Side-chain swaps in a nanobody against bacterial mannose-6-phosphate isomerase

A glutamate on a strand of bacterial mannose-6-phosphate isomerase lay amid the nanobody's CDR3 contacts, with a leucine and further acidic residues nearby. All structures and outcomes here were model predictions, and experiments might show different effects on binding.

Target sequence: MIKRADEMVKEIKEQMRGGKGSVEILHIFKQEELKGKARLCAKITINPGCSIGLHQHDNEEEIFYVVKGKGTVDDNGTLSEVKAGDAILTGNGASHAVENTGDEPLEMIAIILLY

Starting nanobody: QVQLQESGGGLVQAGGSLRLSCAASGGISRRYSMAWFRQAPGKAREFAAGILAYKGTTDYEDSVKGRFTISRDNAKNTMYLQMNSLKPEDTAVYYCAALRSFSRYYLRKPEEYEYWGKGTQVTVSS

Structure prediction before any mutation:
């Protein structure tokens, strides 16, 4: 299956998980299109000053892979900066938050795998 | 639950110094930016100084820059404001505040702050 860019569904989340501003979620594949145990396969775009608030992943895990830009992450209490090429894995009851503390869009691939 | 308590206010002569403290309890961590706002009689509450979460980058309102120094002791969960070369115009109630964000875009904006202290009076006599 090849999915074309213009077939992908985009949604805008305001104050996602209690964060600041808005977050764009481009669903690369819908859950029903996946045979594997996943509930999210998306590209997330976070503009400067916008964020995904602190939230828990229980009985699942989320992969972020940074494609472009940079940001600040709280990964279960570990605070760090991330940039293009970096990856974050949070699951098994752990929590995370992501904020674009840079001056350019932060773009990440996001995949949530179910346990 | 976050609670903030200011101390160190008082009466001081112009040219003098004061050090304000803001003790945080109930879960303040390095993920919170903190700031001092001040309110003079008959005026709106205004930003004086702030310190960002995580990296601790500081920011100052122009009229206090070079005279005030904000600092933070994470082990004690306490923020400080060293105020030197005080002027009568610095007379105000000083409030500490906390905001869960790493971004300087919100640091000066009182409406973005989630937690506030009750304030401490600073009076600078001529």
């Amino acid at each position: 299956m090849i999915k074309r860019a213009d077939e992908m569904v985009k949604e805008i989340k305001e104050q996602m998980r209690g964060g600041k501003g808005s977050v764009e979620i481009l669903h690369i594949f819908k859950q029903e299109e996946l045979k594997g145990k996943a509930r999210l396969c998306a590209k997330i775009t976070i503009n400067p000053g916008c964020s995904i608030g602190l939230h828990q992943h229980d009985n699942e895990e989320e992969i972020f892979y940074v494609v472009k830009g940079k940001g600040t992450v709280d990964d279960n209490g570990t605070l760090s900066e991330v940039k293009a090429g970096d990856a974050i894995l949070t699951g098994n009851g752990a929590s995370h938050a992501v904020e674009n503390t840079g001056d350019e869009p932060l773009e990440m691939i996001a995949i949530i795998l179910l346990y | 639950q976050v609670q903030l308590q200011e101390s160190g206010g008082g009466l001081v002569q112009a040219g003098g110094s004061l050090r304000l403290s803001c003790a945080a309890s109930g879960g303040i961590s390095r993920r919170y930016s903190m700031a001092w706002f001040r309110q003079a009689p008959g005026k709106a509450r205004e930003f004086a100084a702030g310190i960002l979460a995580y990296k601790g980058t500081t920011d100052y309102e122009d009229s206090v820059k070079g005279r005030f120094t904000i600092s933070r002791d994470n082990a004690k969960n306490t923020m400080y404001l060293q105020m030197n070369s005080l002027k009568p115009e610095d007379t105000a109630v000083y409030y500490c505040a906390a905001l869960r964000s790493f971004s300087r875009y919100y640091l000066r904006k009182p409406e973005e702050y989630e937690y506030w202290g009750k304030g401490t009076q600073v009076t600078v006599s001529s």

Numbering ran sequentially along each chain, without an antibody scheme. The glutamate, target E99, formed hydrogen bonds with binder S101 and the backbones of F102 and S103. Each mutant was built on and compared with the best design so far, the incumbent.

The CDR3 swap S103→T ranked far lower than the starting design. Serine had bonded to target E99 through its backbone, whereas the mutant could not be placed with confidence. Threonine adds only a methyl group, so there may have been little room for extra bulk.

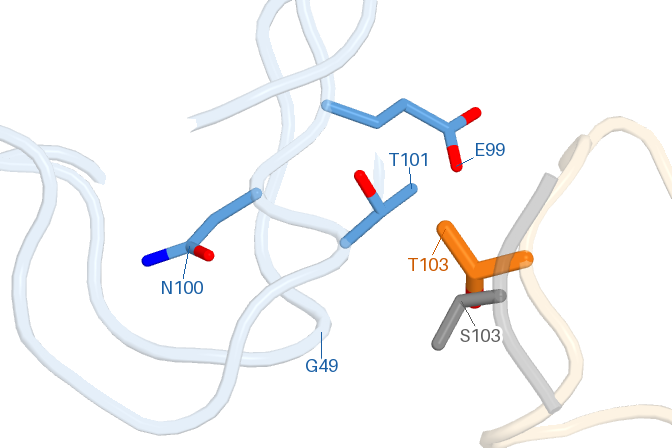
S103→T beside target G49, E99 and T101, with the old side chain gray, the new one orange and target residues blue. Dashes in these pictures mark polar contacts in a single prediction; the text follows the consensus of the predictions, so the two can differ.

R100→Y, also in CDR3, was predicted to boost binding greatly. Arginine had only grazed target L54, but tyrosine lay against target L54 and A97 and hydrogen-bonded to D74. Binder Y54, F102 and S103 also gained contacts. A ring tipped with a hydroxyl seemed well suited to a nonpolar patch bordered by an acid. This mutant became the incumbent.

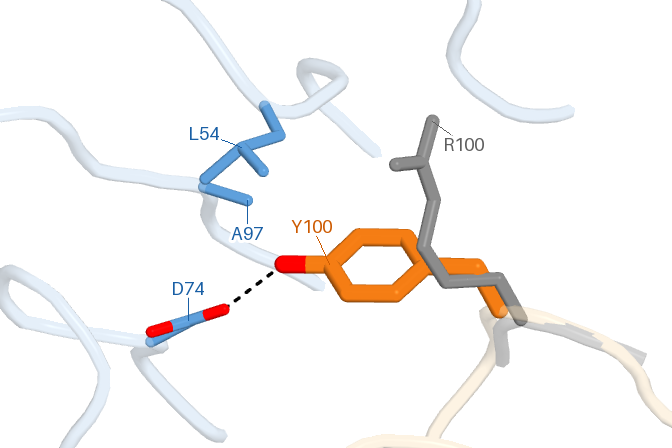
R100→Y with target L54, D74 and A97.

Y105→F left the ranking about level, and tyrosine was kept. The CDR3 ring still rested on target P48 and G49 but lost its hydrogen bond to the G102 backbone, which evidently contributed little.

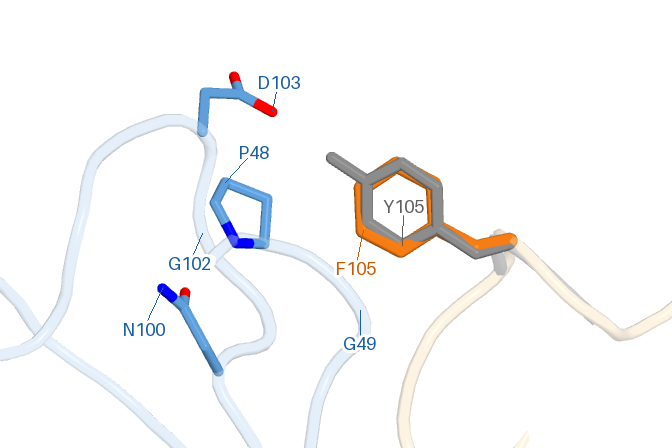
Y105→F with target P48, G49 and G102.

In CDR1, R31→S made little difference to predicted binding and was not adopted. Arginine had formed a salt bridge with target D74 and touched G77, while serine met L79 instead. The bridge thus appeared dispensable.

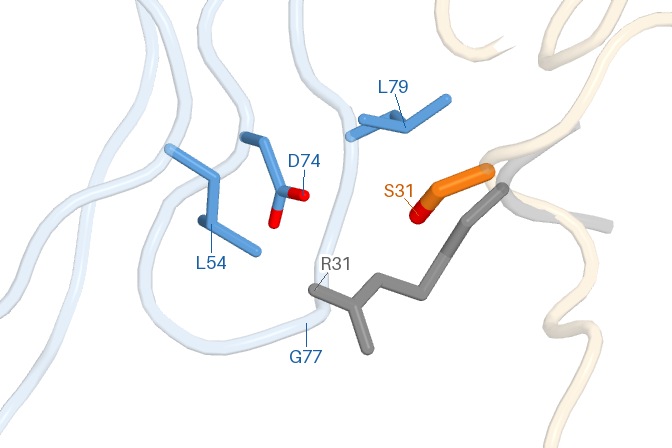
R31→S with target D74, G77 and L79.

With R31→K, S103→L and Y105→I together, the modelled interface deteriorated sharply. Lysine preserved the bridge to target D74. Leucine touched target G49, E99 and T101 but lacked serine's hydrogen bonds to E99, and isoleucine gave up the ring's contacts with P48 and G102, merely brushing G49. Either CDR3 swap could have been responsible.

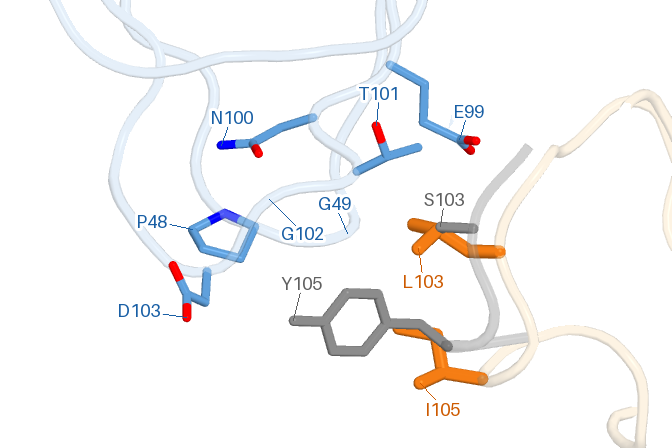
S103→L and Y105→I with target P48, G49, E99 and T101.

The mutant combining R30→S, Y54→L and Y105→R ranked higher and became the incumbent. Position 30 in CDR1 remained marginal to the interface, and the CDR2 leucine stayed on target L79 with a smaller footprint than tyrosine. R105 kept the contacts with target P48, G49 and G102 and added a salt bridge to D103. That charge pairing plausibly outweighed a few contacts lost elsewhere, although no swap was tested alone.

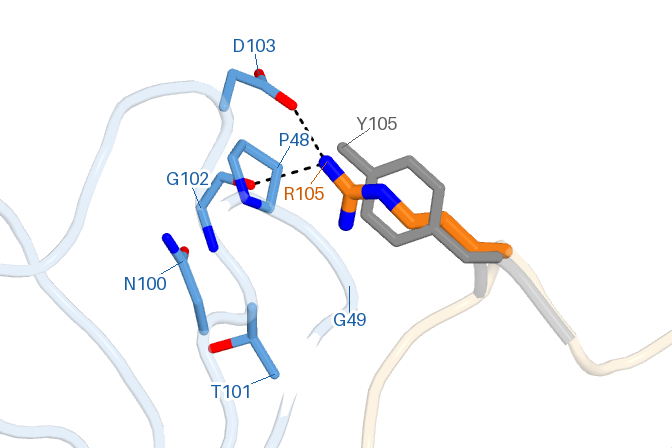
Y105→R with target P48, G49, G102 and D103.

S29→F in CDR1, with R104→A and E114→D in CDR3, was expected to enhance affinity, and all three were carried forward. None of these positions touched the target steadily before or after. Binder R31 shifted from target G77 and L79 toward target L54, but the contacts did not explain the gain.

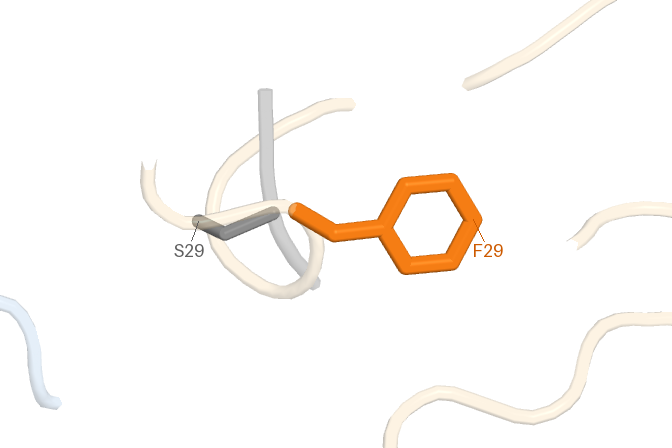
S29→F, with no target residue close enough to be drawn.

R31→H, F102→R and S103→L made the nanobody much less likely to bind, by the model. Histidine replaced the bridge to target D74 with hydrogen bonds to D74 and the G77 backbone. Arginine formed a salt bridge with target E99 but lost phenylalanine's packing against T72 and E99, and leucine again forfeited the backbone bond at 103. Binder K55 also lost its bridge to target E81. The new polar contacts apparently could not compensate.

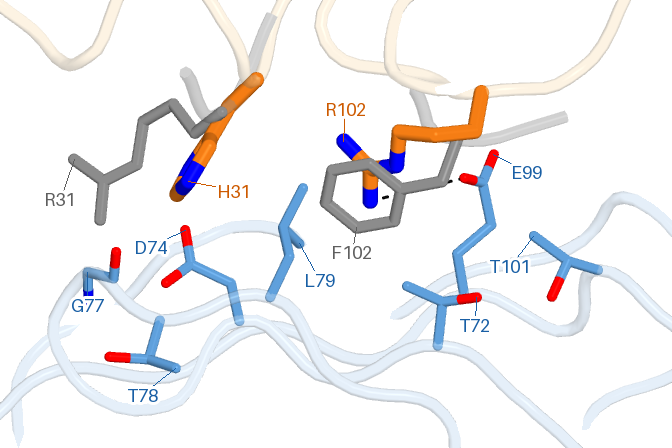
F102→R and R31→H with target T72, D74, G77, L79 and E99.

A mutant carrying L54→S, L99→P and Y106→L ranked far lower. Binder L54 had covered target L79 and S80, binder L99 had skimmed K20, and Y106 had lain against K20 and G49 while bonding to the G49 backbone. No reliable pose emerged, so lost packing could not be distinguished from distortion of CDR3 by proline.

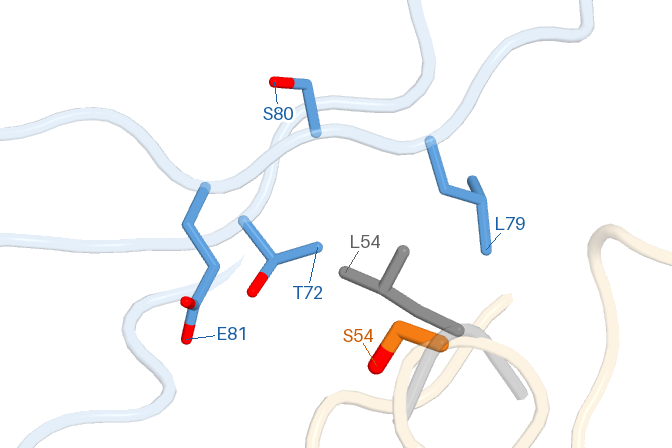
L54→S laid onto the earlier design's pose, with target T72, L79, S80 and E81.

The CDR3 swaps S103→D, R105→L and Y106→D were predicted to diminish binding severely. This mutant also lacked a dependable pose. It had discarded the side chains that bonded to target G49, G102 and D103, and its added negative charge may have been repelled near target E99.

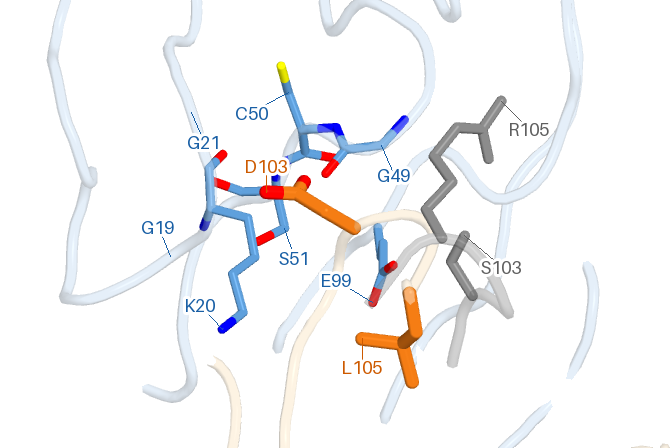
R105→L and S103→D laid onto the earlier design's pose, with target K20, G49 and E99.

K55→H, L99→M and S103→V were together expected to reduce affinity. In CDR2, histidine traded the salt bridge with target E81 for a hydrogen bond and packing, while methionine made no steady contact. Valine touched target E99 and T101 without the backbone bond, and binder R105 lost hold of P48, G49 and G102. A larger residue at 103 may have displaced this part of the loop.

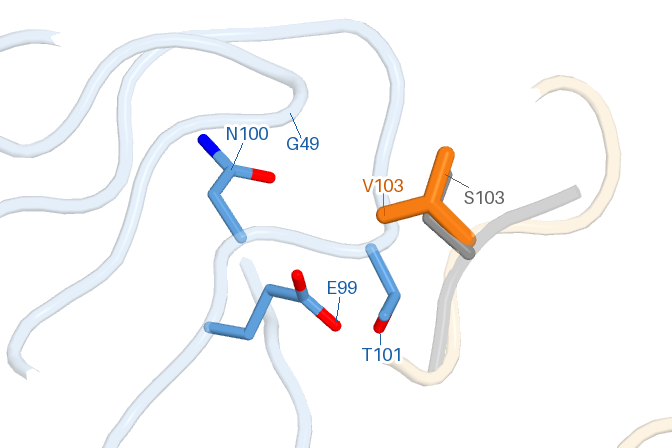
S103→V with target G49, E99 and T101.

After R31→L, L54→W and L99→P, the modelled interface deteriorated greatly. The swaps removed the charge that paired with target D74, enlarged the residue facing L79 and again put proline in CDR3. With no trustworthy pose, the cause remained open, though the earlier R31→S result argued against the lost bridge alone.

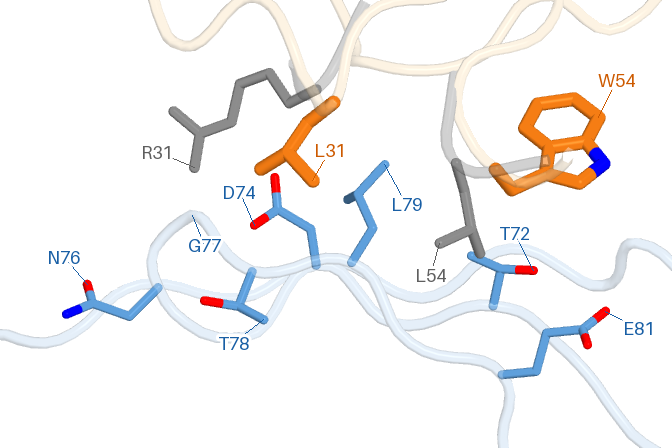
R31→L and L54→W laid onto the earlier design's pose, with target D74, G77, L79 and E81.

The single swap F102→K ranked far lower. Like phenylalanine, lysine touched target T72, L79 and E99 and kept the backbone bond to E99, and it even added a salt bridge there. The contacts alone therefore did not account for the drop. A broad ring probably covered this surface better than a flexible, charged chain, consistent with the earlier mutant containing F102→R.

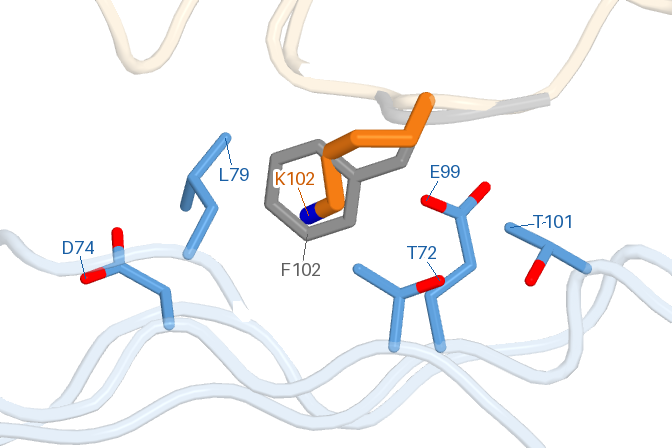
F102→K with target T72, L79 and E99.

The combination of L54→M, L99→G and Y106→L was much less likely to bind, by the model. Its position on the target was uncertain. Methionine was a mild substitute opposite target L79, so suspicion fell more on glycine loosening CDR3 or on the loss of the tyrosine against target K20 and G49.

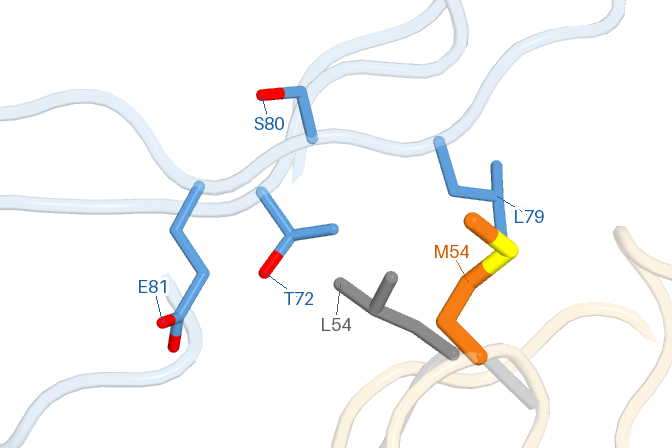
L54→M laid onto the earlier design's pose, with target T72, L79 and S80.

Y100→Q was predicted to diminish binding. Tyrosine had packed against target L54, D74 and A97 and bonded to D74, whereas glutamine only skimmed target K20 and L54. As with the original arginine, a flexible polar chain seemed unable to fill the ring's place.

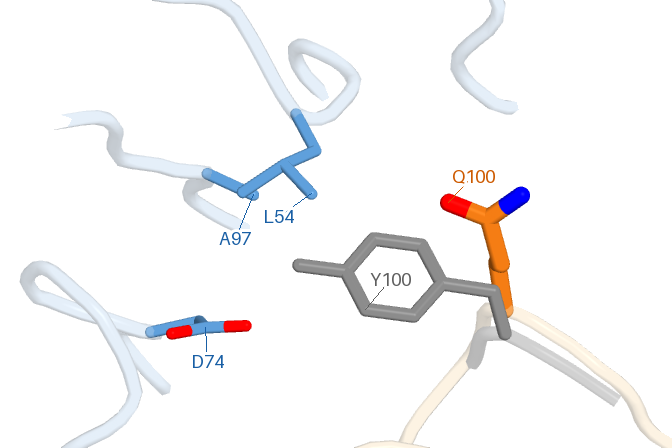
Y100→Q with target L54, D74 and A97.

K55→I, L99→W and S101→Y together ranked far lower. Isoleucine touched target E81 without a salt bridge, and tryptophan found no steady partner. Tyrosine reached target K20, G49 and E99 and bonded to the G49 backbone, but gave up serine's hydrogen bond to E99. Binder R105 also lost its bonds to target G102 and D103, suggesting that added bulk had disturbed the loop.

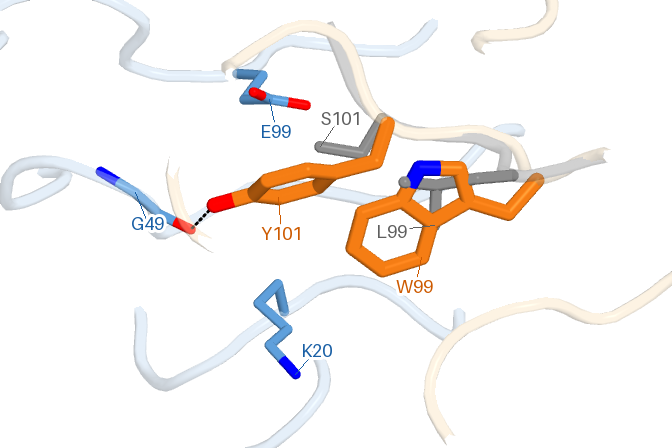
S101→Y and L99→W with target K20, G49 and E99.

The best design overall carried S29→F, R30→S, Y54→L, R100→Y, R104→A, Y105→R and E114→D. It ranked far higher than the start, and its interface was predicted with confidence.

Final nanobody: QVQLQESGGGLVQAGGSLRLSCAASGGIFSRYSMAWFRQAPGKAREFAAGILALKGTTDYEDSVKGRFTISRDNAKNTMYLQMNSLKPEDTAVYYCAALYSFSARYLRKPEEYDYWGKGTQVTVSS

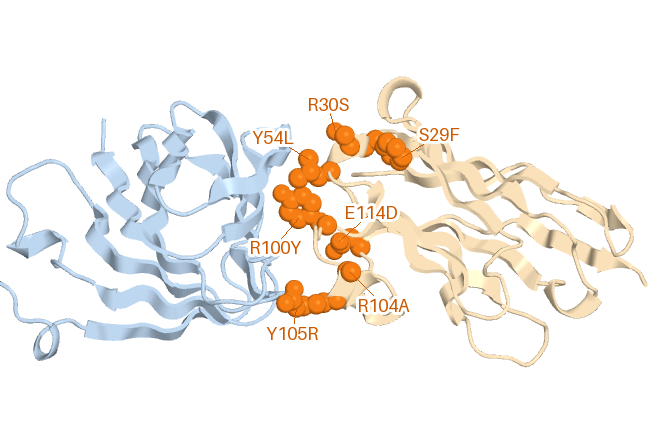
The final complex, with the target pale blue, the binder pale orange and side chains that differ from the start as orange spheres.

The predictions favored an interface carried by CDR3. The clearest preferences were tyrosine at binder 100, against target L54, A97 and D74, phenylalanine at 102, over target T72 and L79, and a small serine at 103, whose backbone bonded to target E99. Evidence from combined swaps also supported S101 beside target E99, R105 reaching target D103 and Y106 against target K20 and G49. Binder L54 on target L79 and K55 paired with target E81 completed the site, along with an untested bridge from binder E112 to target K20. Position 31 tolerated serine. The predictions disfavored enlarging residue 103 and replacing the rings at 100 or 102 with flexible polar chains, even to gain a salt bridge. Less certainly, they argued against removing Y106 or replacing binder L99, particularly with proline or glycine.